Designing a nanobody against a Bacillota protein

How does a binder hold on to a largely helical surface crowded with carboxylates? Charged and polar groups give up water when buried, so they need well-placed partners in return. That is the problem posed by this site on a Large polyvalent protein associated domain-containing protein from Bacillota; the sequence may be just one domain of it.

Target: MTFEQVFKIFEDYMEQDKDLEVVKTKKGYLRIIWYDNLPYCEDGYLCQTPEELFDRLLEDCQSFHENRLTKGCRELTPEDTKKAEELCRPYLEKWKEAKRK

Starting nanobody: QVQLVESGGGVVQAGGSLRLSCAASGSTRGIATMAWYRQAPGNVRRLVAAIRSSRGITNYEDSVRGRFTISRDNAENTVSLQMNSLKPEDTAIYYCNVRKLPGLTDDDNDSWGQGTQVTVSS

The predicted pose of the binder on its target:
Amino acid sequence: MTFEQVFKIFEDYMEQDKDLEVVKTKKGYLRIIWYDNLPYCEDGYLCQTPEELFDRLLEDCQSFHENRLTKGCRELTPEDTKKAEELCRPYLEKWKEAKRK
Amino acid sequence: QVQLVESGGGVVQAGGSLRLSCAASGSTRGIATMAWYRQAPGNVRRLVAAIRSSRGITNYEDSVRGRFTISRDNAENTVSLQMNSLKPEDTAIYYCNVRKLPGLTDDDNDSWGQGTQVTVSS
């Protein structure tokens, strides 16, 4: 698997999530989530392999949908989490297909 | 496999405070959620608080909201539960839980600690 394949898998999610930023560095790809309206972000997560980046972006995608379902204020329920998992399942299936080849 | 080491339980008087800590080690890639559950005698294990590794999304059982605070240190793969204004009904075995995203690995999605006893005397 290549980083380019991971970016292709997550292309539409990455365009939707305005707080997500993935920056190329000499050490790999640095993943950042910005806090809304604040000059702060989550601690950066350095991905040095395509597998690390995939794992991180899948998690970010799931939490992105969970935050949307709760509008950022309502308590997260098991039903919300299951729906977010379903919304992210196509990315996991694309990854599995790409690994088969 | 994820290995969980819990600490911080004990006996405290009502109104007191305790801080639980849980460190995850081993196969820690893909951990999405860290949580605390509790089980009182004769009851089922129930969620107390959970926190996502992404965006810091938290949720709490109604009875602990405003009294308990869950926090996470991603660099150390550690989750903590600050328990303030403790009541006798908070007496239970507290379990650390981690969850990985479904289908990401061949491992089970859930891992559990051994549990730590919290006893609140009146």

All structures here are computed, so read every effect on binding as a prediction, not a measurement. Numbering runs sequentially along each chain rather than following an antibody scheme. Each round makes paired substitutions in the binder and compares the result with the working design, the best so far.

Round 1. Problem: Do I31V in CDR1 and I57T in CDR2 help or hurt? Solution: They are predicted to hurt. Binder I57 rests against target S63 and N67, whereas threonine only grazes target S63 and L76. Valine loses position 31's faint contact with target E59, and binder R55 loses hydrogen bonds to target Y13 and S63. The smaller side chains seem to give up contact without replacing it.

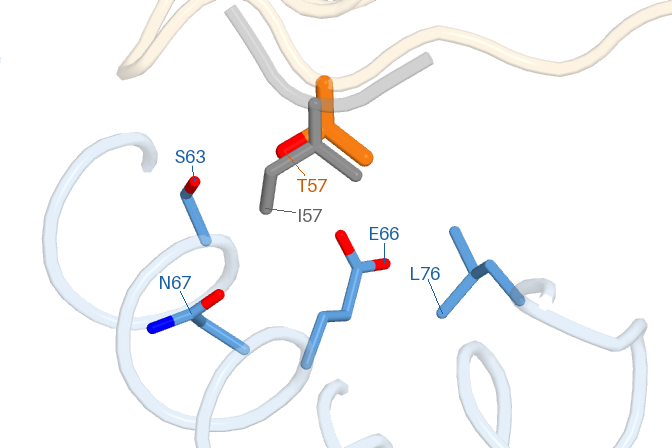
I57T near target S63, E66, N67 and L76, with the old side chain gray, the new one orange and target residues blue. The close-ups each come from a single predicted structure, whose polar contacts are dashed; the text follows the consensus of the predictions, so the two can differ.

Round 2. Problem: After R29Y in CDR1 and I57Y, how does the binder compare with the working design? Solution: It is predicted to bind far worse. No reliable pose emerges. Tyrosine cannot reproduce binder R29's salt bridge to target D55, and a ring at 57 may crowd the helix.

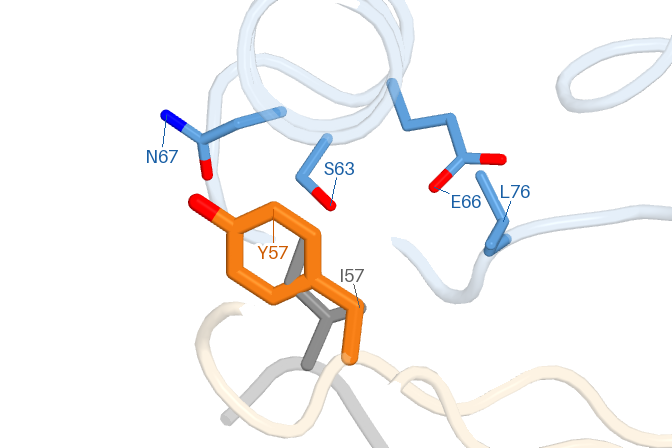
I57Y near target S63, E66, N67 and L76.

Round 3. Problem: Is the variant with R55K in CDR2 and K100S in CDR3 a stronger binder? Solution: No, it is predicted to be much weaker. Its placement is uncertain, but binder K100 has no lasting contact to lose. Binder R55 pairs with target D17, lies against target I33, S63 and F64, and makes hydrogen bonds. Lysine keeps the charge but lacks the flat, multiple-donor guanidinium this niche probably needs.

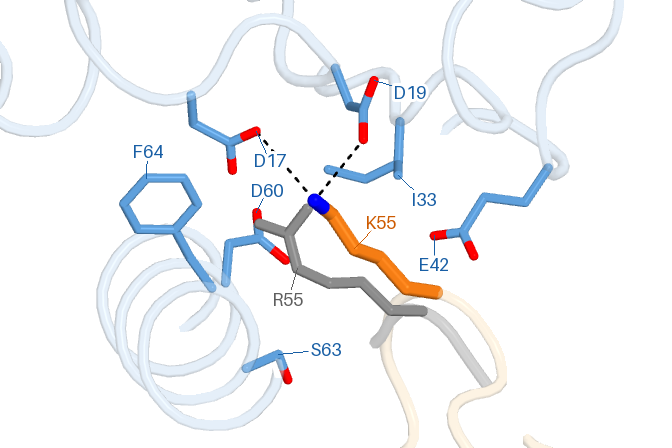
R55K near target D17, I33, D60, S63 and F64.

Round 4. Problem: Do S54A and G56R, both in CDR2, disrupt association? Solution: Yes, association is predicted to weaken. The model cannot place this variant dependably. Alanine removes the hydroxyl from binder S54, which hydrogen-bonds to target R31, D60 and S63, while arginine adds bulk where glycine just brushes target E42. Either could be responsible.

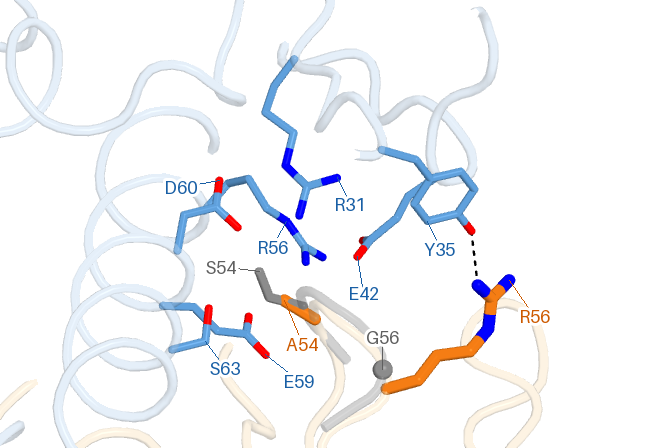
S54A and G56R near target R31, E42, D60 and S63.

Round 5. Problem: What would you expect from I57N with G103E in CDR3? Solution: Expect stronger binding, probably. Asparagine replaces nonpolar packing with hydrogen bonds to target E66, N67 and the S63 backbone; an amide both donates and accepts, which suits this polar stretch. Where glycine scarcely touches the target, binder E103 reaches target D55 and W95 and pairs with K99. Both substitutions enter the working design.

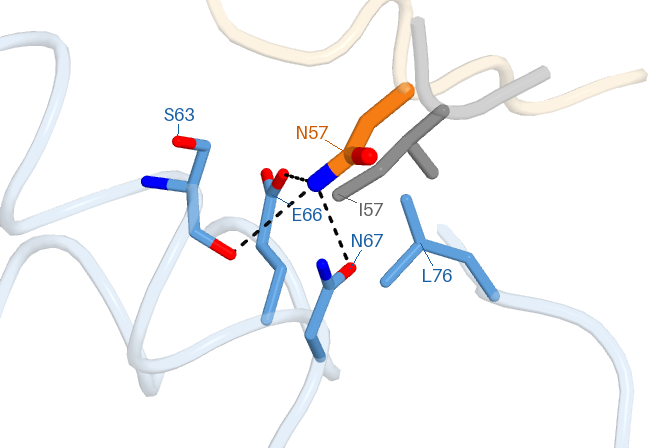
I57N near target S63, E66, N67 and L76.

Round 6. Problem: Do N57R and, in CDR3, L104S help or hurt? Solution: The prediction is that they hurt. Arginine keeps a hydrogen bond to target N67 but stretches toward T70, R74 and L76, abandoning S63 and E66. Serine loses binder L104's contacts with target E52 and D55. New contacts apparently fail to repay these losses.

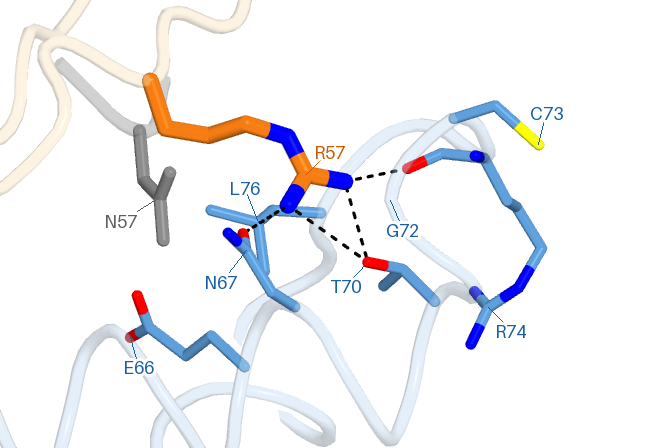
N57R near target E66, N67, T70, R74 and L76.

Round 7. Problem: After P102G and T105D in CDR3, how does the binder compare? Solution: It is predicted to bind better. Position 102 only skims target D55 and L58 either way. Aspartate gives the previously idle position 105 a salt bridge to target R89, and binder L104 gains contact with target E85, perhaps because glycine frees the loop. Both substitutions are kept.

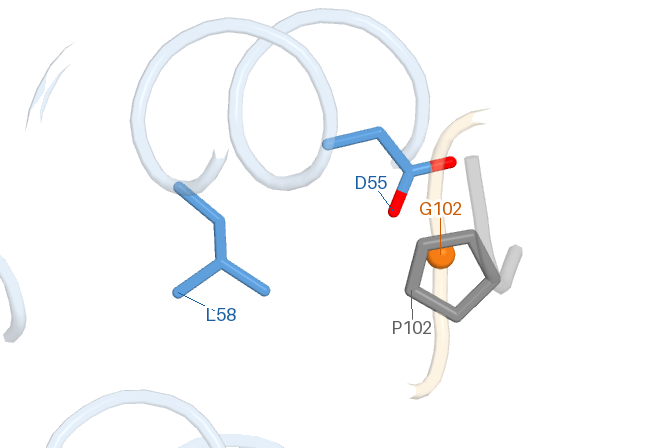
P102G near target D55 and L58.

Round 8. Problem: Is the R55E, E103Q variant a stronger binder? Solution: No, modelled binding is far weaker. No trustworthy pose results. Glutamate would bring negative charge to a niche bordered by target D17, E42 and D60, where repulsion is likely. Glutamine also removes the charge behind binder E103's salt bridge, now made with target K96.

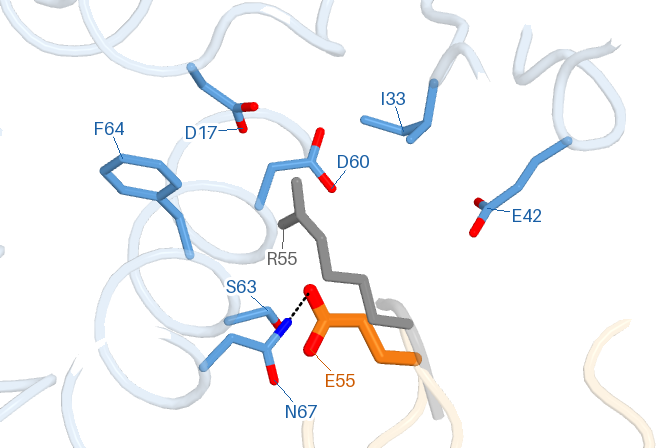
R55E near target D17, I33, E42, D60 and F64.

Round 9. Problem: Do R55K and G102F disrupt association? Solution: Yes, severe disruption is predicted. The binding mode is unresolved, so we cannot tell whether phenylalanine fits near target D55 and L58. Lysine at binder 55 has now fared badly with different partners, suggesting that positive charge alone cannot replace arginine's network.

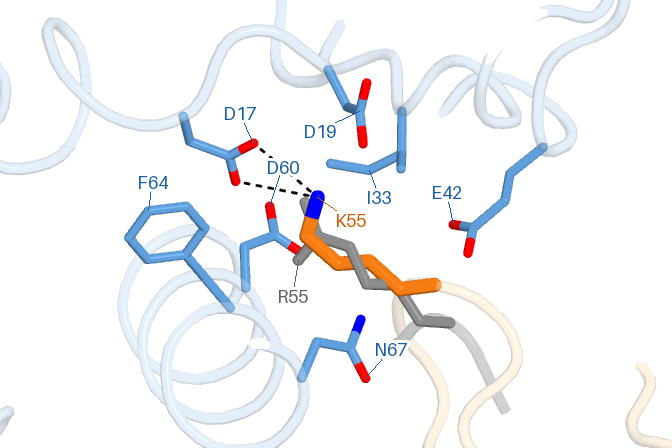
R55K near target D17, D19, I33, D60 and F64.

Round 10. Problem: What would you expect from S54K and N59S in CDR2? Solution: Expect much weaker binding, most likely. The model finds no convincing arrangement. Binder S54 sits tightly against target E59 and D60, where lysine may be too long despite its attractive charge. Serine may also fall short of binder N59's contacts with target L76, T77, P78 and T81.

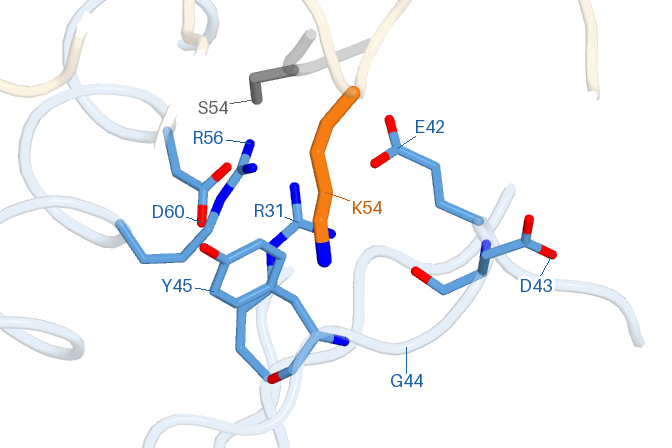
S54K laid onto the earlier design's pose, near target R31, E42, Y45, R56 and D60.

Round 11. Problem: Do R29H and R55Q help or hurt? Solution: They hurt, by prediction. Binder R29 now lies on target Y45, bonds to the L46 backbone and pairs with E52; histidine merely brushes Y45. Glutamine at 55 trades arginine's whole network for a hydrogen bond to target N67. Both replacements probably lack the necessary reach and charge.

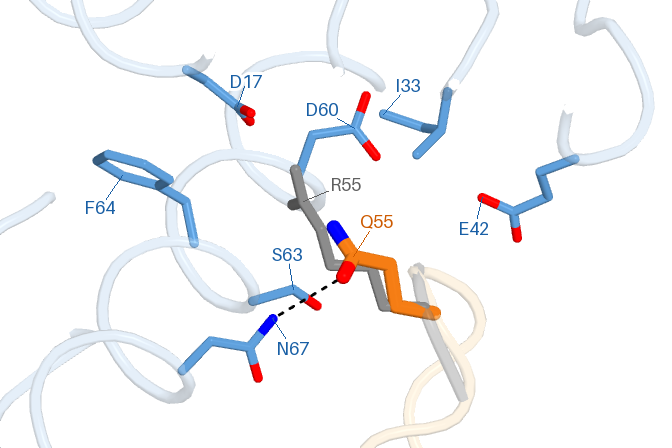
R55Q near target D17, I33, S63, F64 and N67.

Round 12. Problem: After A32R in CDR1 and S54T, how does the binder compare? Solution: Its predicted binding is far worse. Arginine presses on target E59, which alanine hardly reaches, but forms no salt bridge. Threonine keeps a hydrogen bond to target D60 and adds others to R31 and R56. However, binder R55 loses its packing on target S63 and F64, and binder L101 leaves target E59. Added bulk may be displacing valuable neighbours.

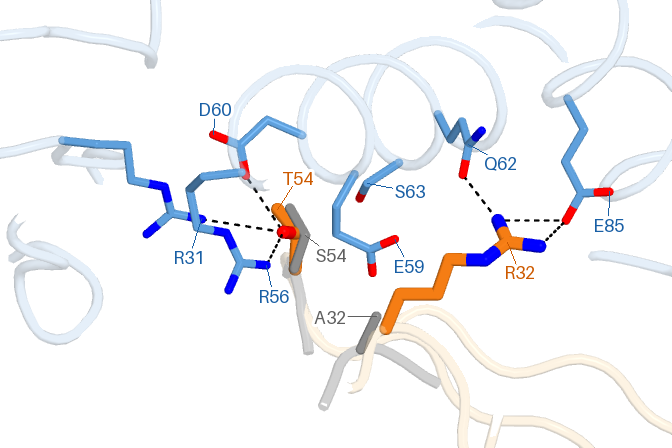
S54T and A32R near target R31, R56, E59, D60 and S63.

Round 13. Problem: Is the G102L, E103G variant a stronger binder? Solution: No, it is expected to be weaker. Leucine gains packing against target D55 and W95, but glycine forfeits the salt bridge to target K96, and binder L104 slips off target E85. The new packing seems a poor exchange.

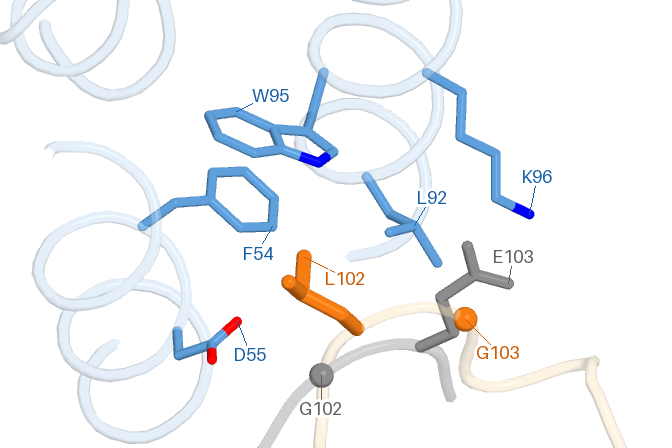
G102L and E103G near target D55, L92, W95 and K96.

Round 14. Problem: Do T58A in CDR2 and D105S disrupt association? Solution: No, they are predicted to promote it. Position 58 stays at the fringe, by target L76. Serine gives up the salt bridge to target R89 but hydrogen-bonds to target E85 through backbone and side chain, and binder L101 gains contact with target R56. A neutral donor may suit this partly acidic neighbourhood. Both substitutions carry forward.

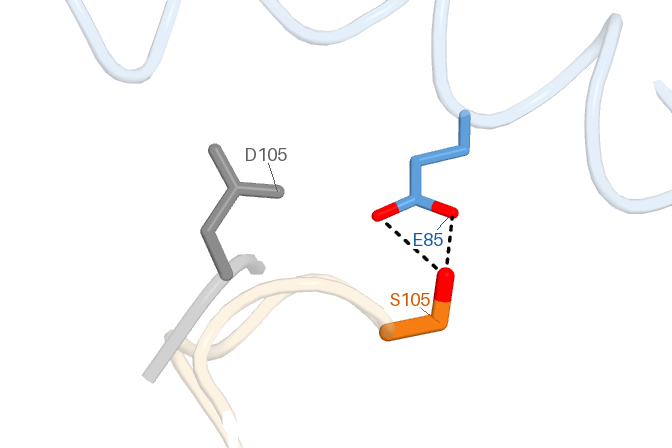
D105S near target E85, with the old binder laid onto the new pose.

Round 15. Problem: What would you expect from S54R with R99K in CDR3? Solution: Expect far weaker binding, probably. Position 99 has no persistent contact before or after. Binder R54 leaves serine's place at target E59, pairs with target D17 and D60 and lies on I33, while binder R55 loses its contacts with D17, I33 and the D60 backbone. The arginines appear to compete for one niche.

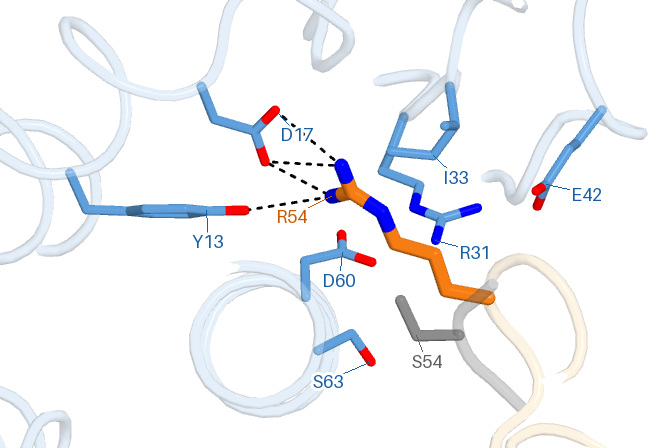
S54R near target D17, I33, D60 and S63.

Round 16. Problem: Do R52Q in CDR2 and L104I help or hurt? Solution: They are predicted to hurt badly. Binder R52 spans target E59, Q62, S63 and E66, pairing with both glutamates; neutral glutamine holds only E66. Isoleucine, branched nearer the backbone, loses leucine's seat on target L58, E85, R89 and L92. The pose shifts, plausibly because both anchors loosen.

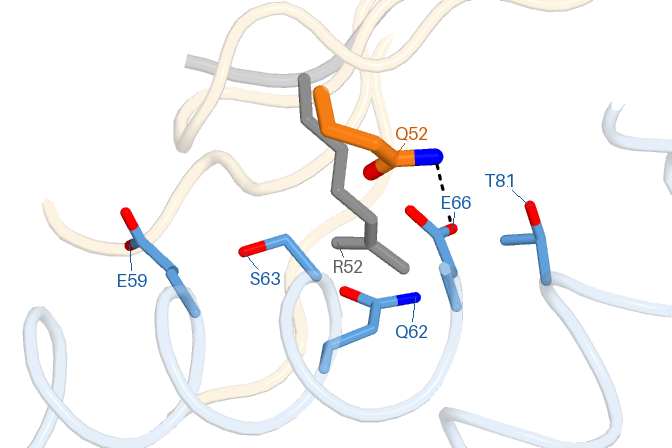
R52Q near target E59, Q62, S63 and E66.

Round 17. Problem: After S53A in CDR2 and S105T, how does the binder compare? Solution: It is predicted to bind worse. Alanine keeps the backbone hydrogen bond to target E59 but loses serine's side-chain bonds to target R56 and E59. Threonine retains a hydroxyl yet lets go of target E85, perhaps because its methyl changes the local geometry.

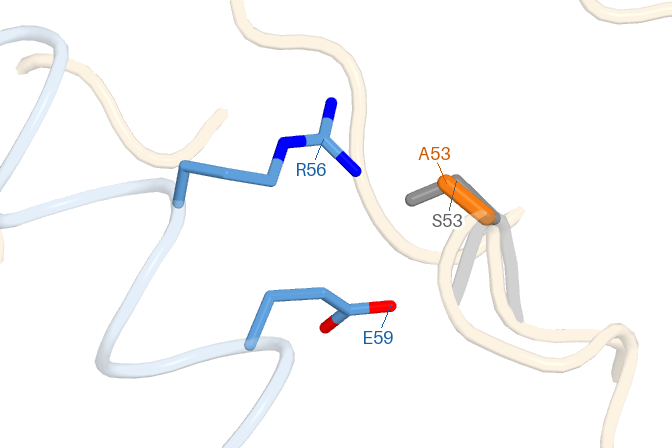
S53A near target R56 and E59.

Round 18. Problem: Is the variant with T33I in CDR1 and G56N a stronger binder? Solution: Yes, it is predicted to be stronger. Binder position 33 only grazes target E59 before and after, and binder position 56 has no stable contact either way. The contacts do not explain this gain. Both substitutions join the working design.

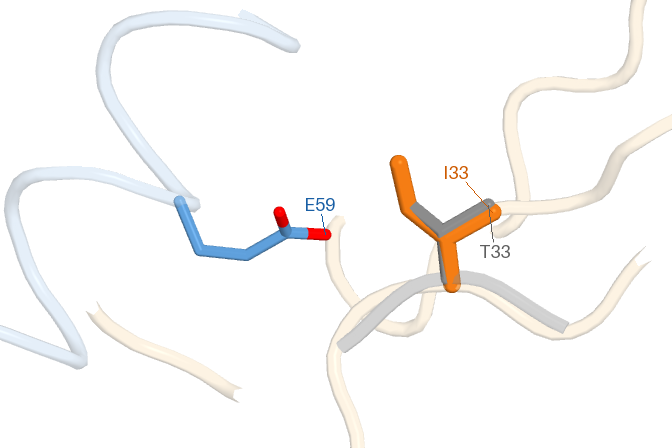
T33I near target E59.

Round 19. Problem: Do R52K and, in CDR3, L101Q disrupt association? Solution: Yes, a large loss is predicted. Lysine keeps the salt bridge to target E66 but loses E59, Q62 and S63. Binder L101 lies across target Y45, D55, R56 and E59; glutamine keeps only D55 and turns toward L58 and Q62. Arginine's span and leucine's nonpolar surface both seem hard to replace.

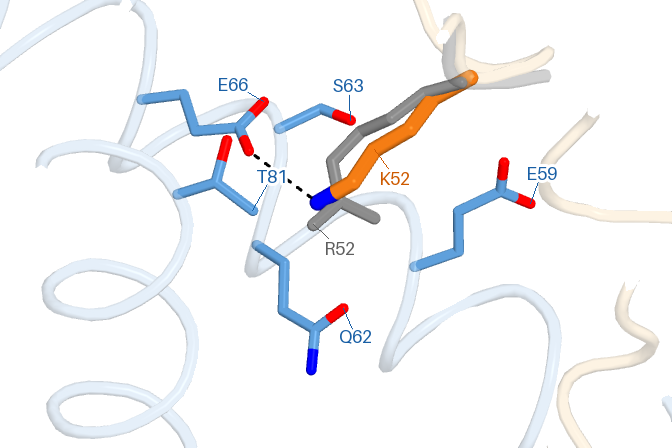
R52K near target E59, Q62, S63 and E66.

The best design is therefore that of round 18, carrying T33I, G56N, I57N, T58A, P102G, G103E and T105S. It has a confidently modelled interface and is predicted to bind far better than the starting nanobody.

Final nanobody: QVQLVESGGGVVQAGGSLRLSCAASGSTRGIAIMAWYRQAPGNVRRLVAAIRSSRNNANYEDSVRGRFTISRDNAENTVSLQMNSLKPEDTAIYYCNVRKLGELSDDDNDSWGQGTQVTVSS

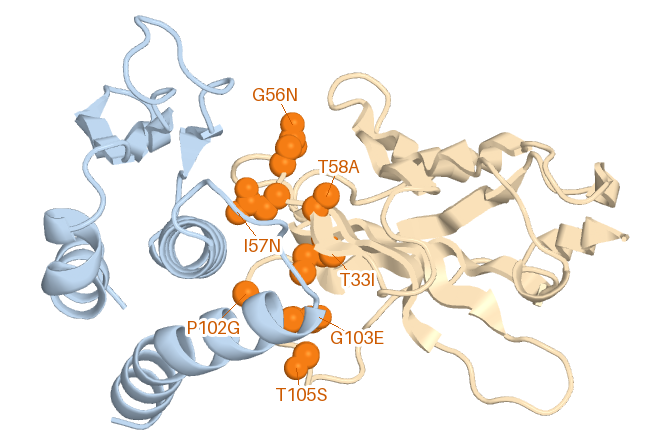
The whole final complex, with the target pale blue, the binder pale orange and side chains that differ from the start as orange spheres.

So what does this target want? Because substitutions come in pairs, each single-position lesson is an inference. The predictions favor a CDR2 anchored by arginines: binder R55 against target D17, I33 and F64, and binder R52 between target E59 and E66. Around them they favor small polar side chains, with serines at binder 53 and 54 bonding to the helix around target E59 and D60, and asparagines at binder 57 and 59 meeting target N67 and T81 respectively.

Outside CDR2, they favor binder R29 reaching target Y45 and E52, and leucines at binder 101 and 104 covering target Y45 and L58 respectively. Small serine at binder 105 serves as a donor to target E85, and the favored loop has glycine at 102 and glutamate at 103.

The predictions argue against replacing the anchoring arginines, even with lysine, against enlarging binder S54 or removing its hydroxyl, and against exchanging the CDR3 leucines for polar or differently branched residues. Even on this acidic surface, added positive charge is not favored in itself: a side chain must fit its partners without displacing its neighbours.